# Side-chain changes in a minibinder against shikimate kinase

The target is a bacterial shikimate kinase.

Target sequence: MQSTENKILLIGFMGAGKSSFLRKLQRNGANYHFVDLDQEILKGKGLSHLGELIESVGWGPFRQMEYDFLKDMMNSGDNLVIALGGGAFNENNQKLLEKGTTIWLNTPFDICFNRIKESIERPLVKLSREELQKLFNERVLQYKKCKYILNLEQIEQINSLKDLFSHIGPT

Starting minibinder sequence: MKEPLTKKELDFVDELMADGLSKSDAKAIVRVTRAEFKQAHGRLPSGSQYKDFRARVKAMKFMGASLTDILEDLVEIIKKLK

Structure prediction before any mutation:
């Protein structure tokens, strides 16, 4: 039995299925709180719109707020499953991220793209595929630093936190 | 007190909104672009650079990228420009 971290950090490209995966974990997620980092920042600042916050304080101060909120979460006694936006998985946060169990939901690009395509007007989706492939490839360089990487089959097989811990098990 | 946006920057806000971004997100993108570009290059973007930034943001918006994903991407692009 590997040690279970009380902070689980989920990262995935847009369209990877992060929200659906989180809902599956919540079904049997007793003793864990499920939080989204950006929403916690907004809540802590009493704001509804991330754009309003960033416009007001600027990018650098926002990245500092992001770091400070993440630090507080990582230092709390709570068992947390934290959903991270792609921007929060960066070198400035590396030492904080290392305190938790980082998990990359490695859904293949074609699947991510097709999921997003179904949600968007068709003509504009075709225009953006090449740019999104480039972005995906750049994100892979960062995401592969996660402690655990789940492929599509594993993402589909895991239906609870218990399943998750069995898959990432003893190291 | 925030500096007023220039005419070109207000046009950029309008263009981003036409591409589907909220007003607050568009304004955040414009202000971050100004600040980061000035820090990296000592000037404001050219018209053609705004056009390139718009196209990139539009592509990312279509794919459901969050504001912070869009901004991280823009900031990295700005740092790499000559």
């Amino acid at each position: 039995m590997q040690s279970t971290e009380n902070k689980i950090l989920l990262i995935g490209f847009m369209g990877a299925g992060k929200s659906s995966f989180l809902r599956k974990l919540q079904r049997n997620g007793a003793n864990y709180h499920f939080v989204d980092l950006d929403q916690e920042i907004l809540k802590g600042k009493g704001l509804s719109h991330l754009g309003e916050l960033i416009e007001s304080v600027g990018w650098g101060p926002f990245r500092q707020m992001e770091y400070d909120f993440l630090k507080d979460m990582m230092n709390s006694g709570d068992n947390l499953v934290i959903a991270l936006g792609g921007g929060a998985f960066n070198e400035n946060n590396q030492k904080l991220l290392e305190k938790g169990t980082t998990i990359w939901l490695n859904t293949p690009f074609d699947i991510c793209f097709n999921r997003i395509k179904e949600s968007i007007e068709r003509p504009l989706v075709k225009l953006s595929r090449e740019e999104l492939q480039k972005l995906f490839n750049e994100r892979v360089l960062q995401y592969k630093k996660c402690k655990y990487i789940l492929n599509l089959e594993q993402i589909e097989q895991i239906n609870s936190l218990k399943d998750l811990f069995s898959h990432i098990g003893p190291t | 007190m925030k500096e007023p946006l220039t005419k070109k920057e207000l046009d950029f806000v309008d263009e981003l909104m036409a591409d589907g971004l909220s007003k607050s997100d568009a304004k955040a993108i414009v202000r971050v672009t100004r600040a980061e570009f000035k820090q990296a290059h000592g000037r404001l973007p050219s018209g053609s650079q705004y056009k390139d930034f718009r196209a990139r943001v539009k592509a990312m918006k279509f794919m459901g990228a969050s504001l912070t994903d869009i901004l991280e991407d823009l900031v990295e692009i700005i740092k790499k420009l000559k």

All structures and binding outcomes here are computed predictions, not experimental measurements.

## Design 1: E72G

Changing the binder's E72 to glycine leaves predicted affinity about level with the parent, meaning the best design so far, here the starting sequence. In helix 4, E72 forms a salt bridge with target R63 and rests against target G87, whereas glycine only grazes target W59 and R63. The salt bridge therefore seems to bring little net benefit. The change is not kept.

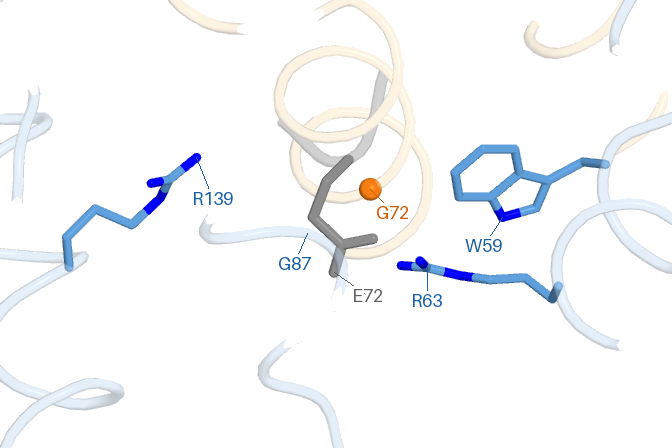
E72G near target W59, R63, G87 and R139, with the old side chain in gray, the new one in orange and target residues in blue. Throughout, dashed lines are the polar contacts of just the one model drawn; only those that persist from model to model count as bonds in the text.

## Design 2: E72Q

With E72Q, predicted affinity is much higher. Glutamine keeps the contact with target G87, trades the salt bridge to R63 for a hydrogen bond and also lies against W59. Binder T68 takes over from D69 in hydrogen bonding to the backbone of target G86. A neutral amide probably suits this partly aromatic site because it costs less to shield from water than a carboxylate. This design becomes the parent.

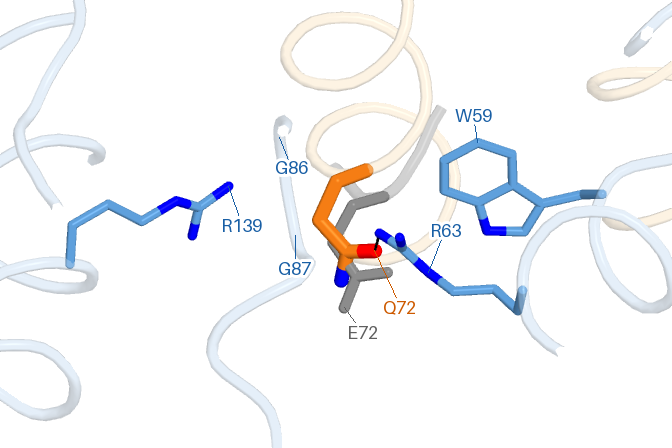
E72Q with target W59, R63, G86 and G87.

## Design 3: A55L and D69Q

Together, A55L and D69Q are predicted to improve binding. In binder helix 3, A55 only brushes target L127, while leucine makes a hydrophobic contact with L124. In helix 4, D69 scarcely reaches target M14 and G86, while the longer glutamine sits against both and hydrogen bonds to the backbone of G12. Binder M60 loses contact with target L135. Either change could account for the gain, and both pass into the new parent.

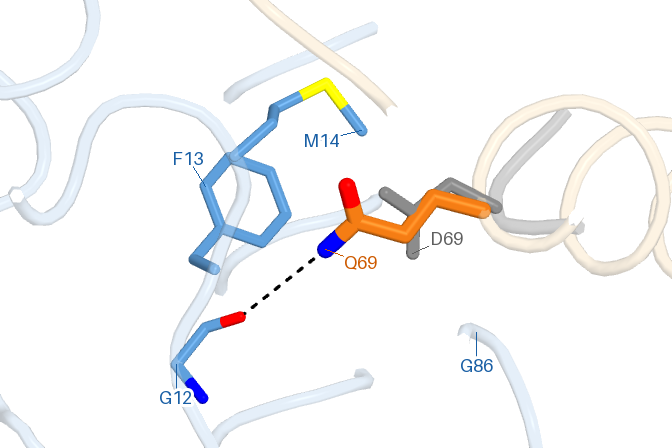
D69Q with target G12, F13, M14 and G86.

## Design 4: L55W and R56N

The design carrying L55W and R56N ranks worse than the parent. Tryptophan lies against target E131 in place of leucine's partner L124, and asparagine gives up the salt bridge from binder R56 to E131. The pose shifts, with binder M60 and M63 both leaving target M14. New contacts, including a salt bridge from binder D73 to target R139, apparently do not compensate. Neither change is kept.

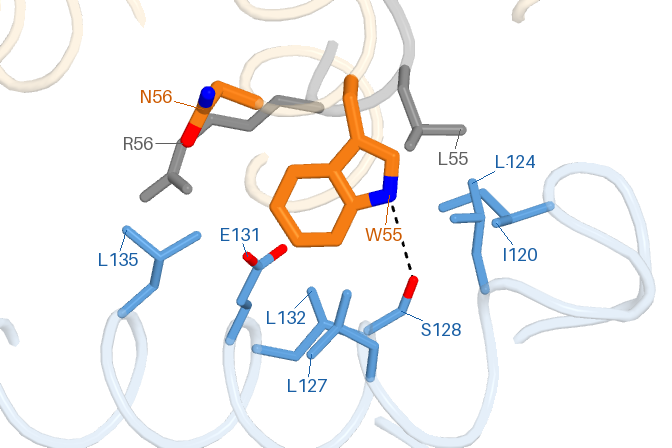
L55W and R56N with target L124, L127, E131 and L135.

## Design 5: S24D and E76D

Combining S24D with E76D has essentially no predicted effect. In binder helix 2, D24 keeps serine's contact with target G51 and adds one with E52, although this brings like charges together. In helix 4, the shorter D76 retains the salt bridge to target R139 while avoiding glutamate's close approach to E138. The changes may offset each other, or both may be neutral. The parent stays.

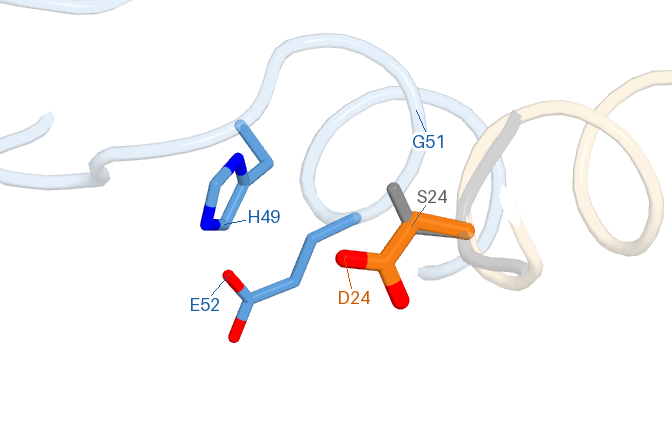
S24D with target H49, G51 and E52.

## Design 6: L55F

Predicted affinity falls sharply with L55F. Like tryptophan, phenylalanine loses target L124, settling instead against L127 and E131. Binder R56 switches its salt bridge from target E131 to E138, M60 loses target M14, and M63 loses target C112. An aromatic ring here seems to disturb the way helix 3 sits on the target, so leucine is retained.

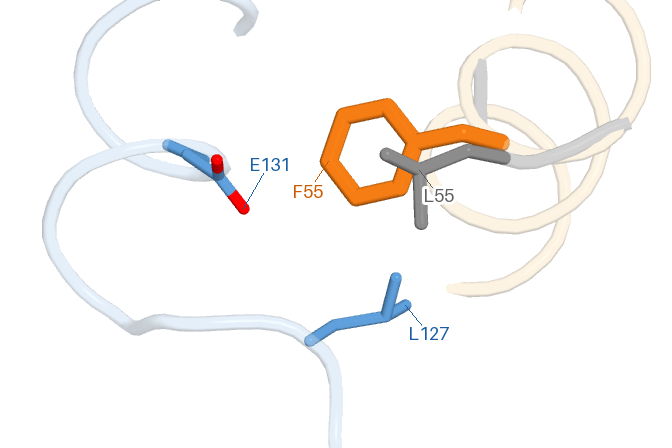
L55F with target L127 and E131, the old binder laid onto the new pose.

## Design 7: F62Y

F62Y ranks about the same as the parent. Both rings lie against target I116 and I120 from binder helix 3, and the added hydroxyl finds no new partner. The shared aromatic surface is probably what this hydrophobic patch uses. Phenylalanine stays.

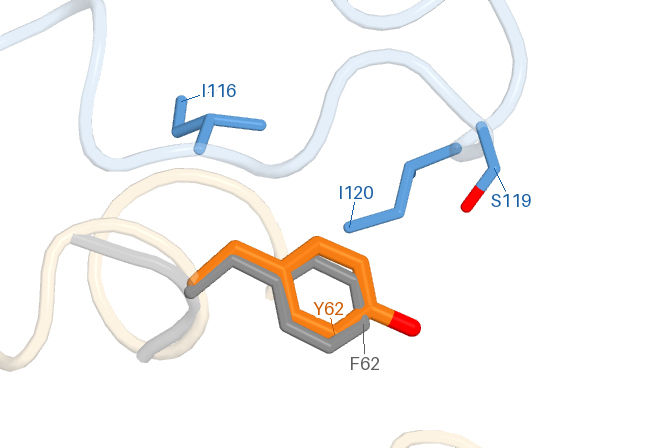
F62Y with target I116, S119 and I120.

## Design 8: E76S

The predicted effect of E76S is strongly negative. Serine only skims target E138 and cannot form the salt bridge that E76 makes with R139. Removing the repulsion from E138 evidently does not make up for this. Since the design with aspartate here keeps both the bridge and its rank, an acid at this position appears to matter. The change is dropped.

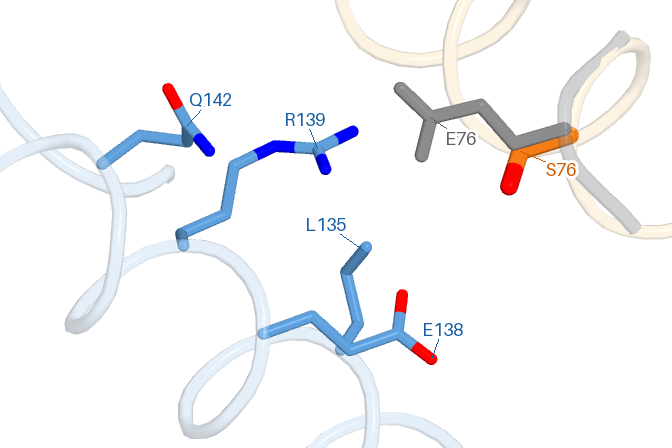
E76S with target L135, E138, R139 and Q142.

## Design 9: Q72D

With Q72D, predicted affinity is far lower. Aspartate restores a salt bridge to target R63 and still touches G87, but loses glutamine's contact with W59. As with the original glutamate, pairing with R63 seems a poor substitute for a neutral side chain that reaches the tryptophan. Q72 is retained.

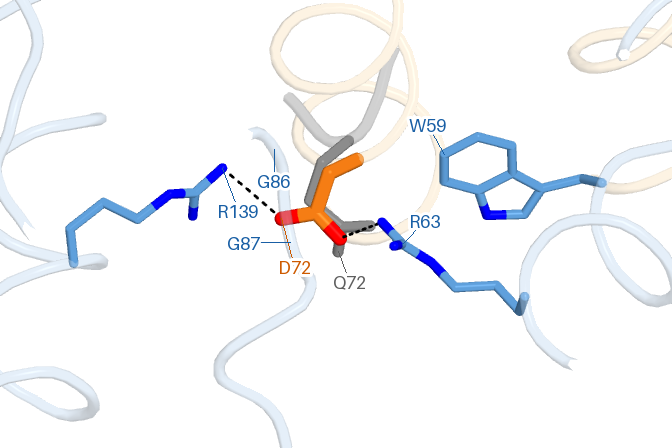
Q72D with target W59, R63, G86 and G87.

## Design 10: V75A

V75A is predicted to impair binding severely. In the parent, this helix 4 valine rests on target W59, along with binder V32, T68, L71 and Q72. The variant has no reliable modelled pose, so its contacts are unknown, but alanine plausibly leaves a gap in the packing around the indole ring. Valine stays.

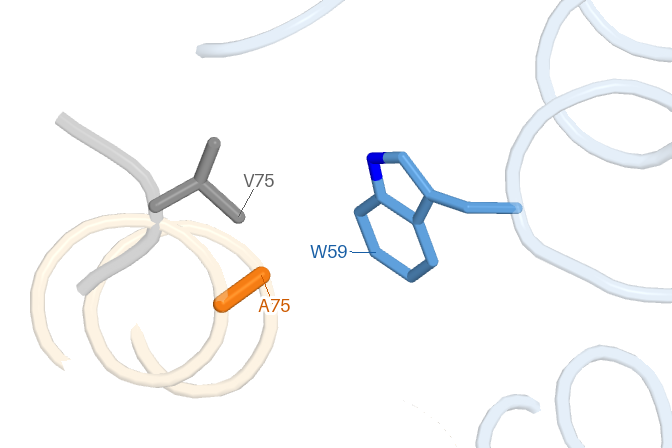
V75A with target W59.

## Design 11: R56V

Predicted affinity falls with R56V. The binder's arginine forms a salt bridge with target E131, while the short, uncharged valine makes no consistent contact with the target. Binder D73 gains a salt bridge to target R139, as in design 4, again without rescuing the design. This suggests that the R56 bridge is useful, and the parent is unchanged.

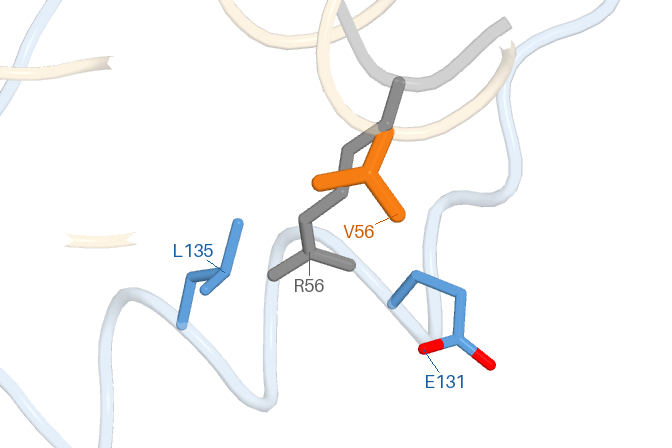
R56V with target E131 and L135.

## Design 12: S24E and D73Y

The pair S24E and D73Y ranks far worse. In the parent, S24 touches target G51 and D73 lies against target L135. The variant cannot be placed on the target with confidence. Glutamate might be repelled by target E52, or tyrosine might crowd L135, but no contacts are available to tell. Both changes are discarded.

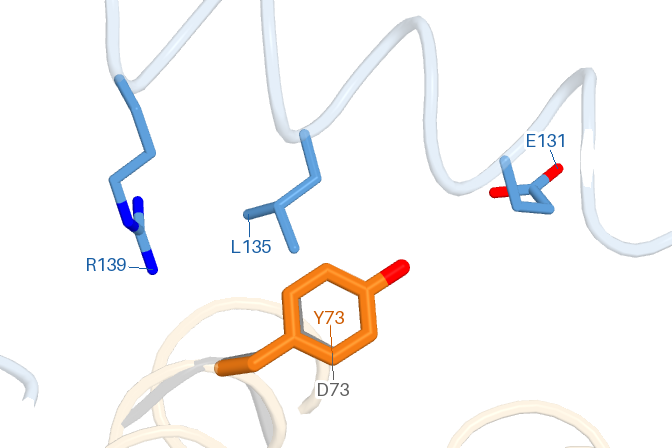
D73Y with target E131, L135 and R139, the variant laid onto the parent's pose.

## Design 13: M63Y

M63Y lowers predicted affinity substantially. From binder helix 3, methionine reaches into a hydrophobic pocket formed by target F13, M14, C112, F113, I116 and L132. Tyrosine keeps only F113, I116 and L132, and binder M60 and Q69 also lose target M14. A flexible methionine probably fits this pocket in a way that a rigid ring with a polar tip cannot. M63 is retained.

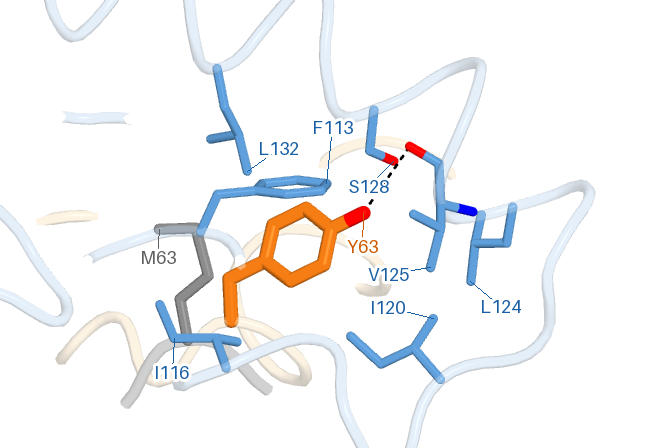
M63Y with target F113, I116, L124 and L132.

## Design 14: Q72L and V75I

For Q72L with V75I, the predicted effect is large and negative. Both parent residues touch target W59, and Q72 also touches G87. The variant's pose is too uncertain to interpret. Leucine removes a polar amide and isoleucine adds bulk, so either could upset the fit, and added hydrophobicity near W59 is no guarantee of a gain. Neither is carried forward.

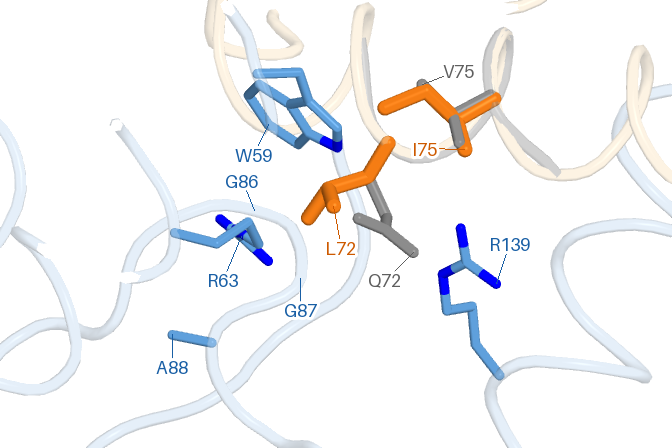
Q72L and V75I with target W59, R63 and G87, the variant laid onto the parent's pose.

## Design 15: S24K and M63Y

When S24K accompanies M63Y, predicted affinity is much lower than the parent's. No dependable pose emerges to show what becomes of the S24 contact with target G51 or of the pocket around binder M63. M63Y alone already causes a large drop, so little can be inferred about lysine at position 24. The parent stays.

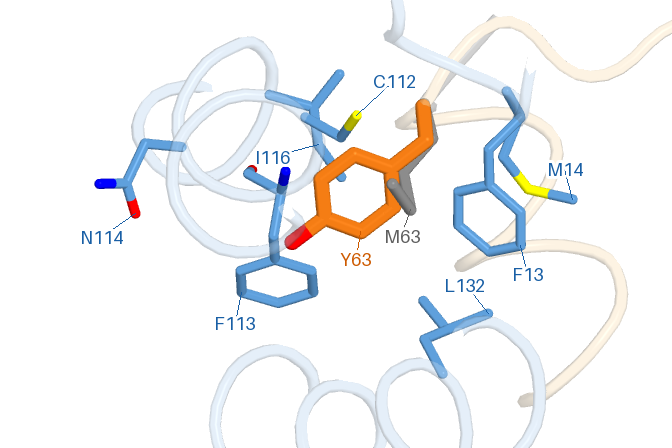
M63Y with target F13, M14, C112, F113, I116 and L132, the variant laid onto the parent's pose.

## Design 16: K27R and M63Y

K27R together with M63Y ranks far below the parent. In binder helix 2, arginine reproduces lysine's packing and salt bridge with target E55. Tyrosine holds on to target M14 this time but again misses F13 and C112, while binder A59 gains a contact with target S128. Given design 13, the tyrosine is the likelier cause. Neither change is kept.

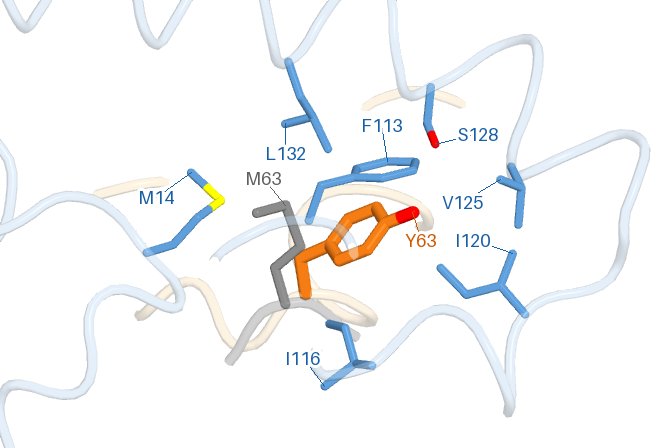
M63Y with target M14, F113, I116 and L132.

## Design 17: D73E

D73E is predicted to impair binding markedly. Glutamate keeps aspartate's contact with target L135 and extends to form a salt bridge with R139, close to the like-charged E138. Binder E76 meanwhile loses its own bridge to R139 and its proximity to E138. The longer acid thus seems to displace an existing interaction, though this exchange does not fully explain so large a drop. D73 stays.

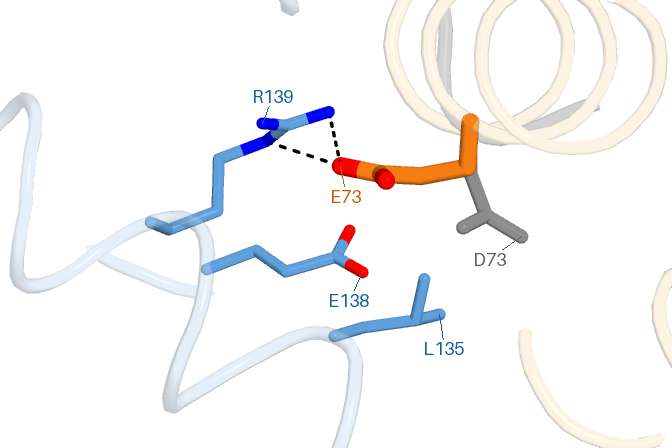
D73E with target L135, E138 and R139.

## Design 18: M1L and A59S

With M1L and A59S, predicted affinity falls steeply. Position 1, in the binder's N-terminal loop, has no lasting target contact as either residue. In helix 3, A59 lightly touches target S128 and L132, and serine loses even that. The contacts of binder L55 with target L124, R56 with E131 and M60 with M14 also disappear. A polar group unsettling helix 3 is a plausible cause, but A59S is not tested alone. Both changes are dropped.

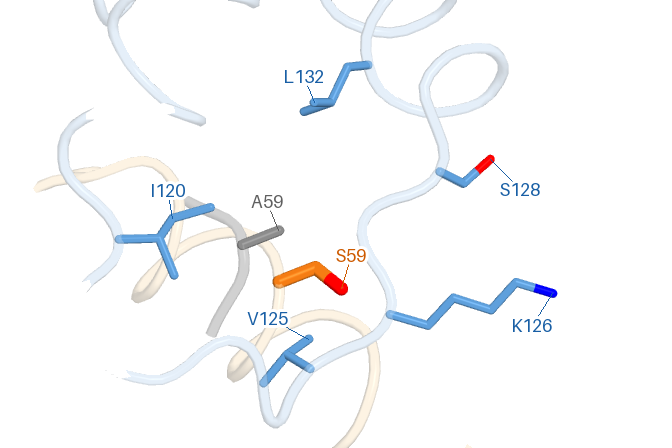
A59S with target I120, V125, S128 and L132.

## Final design and target preferences

The best design overall is design 3, which carries A55L, D69Q and E72Q. Its predicted affinity is much higher than that of the starting sequence, and its interface is modelled with confidence.

Final sequence: MKEPLTKKELDFVDELMADGLSKSDAKAIVRVTRAEFKQAHGRLPSGSQYKDFRLRVKAMKFMGASLTQILQDLVEIIKKLK

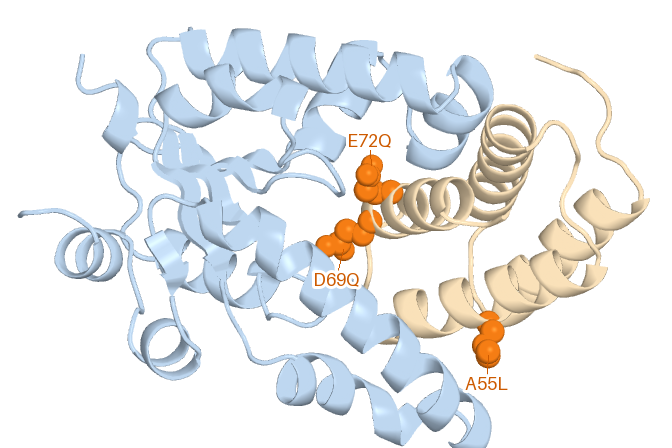
The final complex, with the target in pale blue, the binder in pale orange and side chains that differ from the start as orange spheres.

On binder helix 3, the predictions favor flexible, nonpolar methionine at 63 in the pocket around target F13, M14, C112 and F113. They also favor an aromatic ring at 62 against target I116 and I120, leucine at 55 against L124, and arginine at 56 paired with E131.

On helix 4, they favor neutral glutamine at 72 and valine at 75 beside target W59, and an acid at 76 paired with R139. Glutamine at 69, whose gain is shared with L55, joins T68 in hydrogen bonding to the target's backbone at G12 and G86, respectively. Helix 2 completes the modelled interface, with binder K27 and R31 paired with target E55, although their importance is not tested separately.

The predictions argue against tyrosine at 63, aromatic rings at 55, acids at 72, alanine at 75, a longer acid at 73, and removing the charge at 56 or 76. Overall, they favor side chains that fit the target's hydrophobic patches and glycine-rich loops, with salt bridges helping only at particular positions.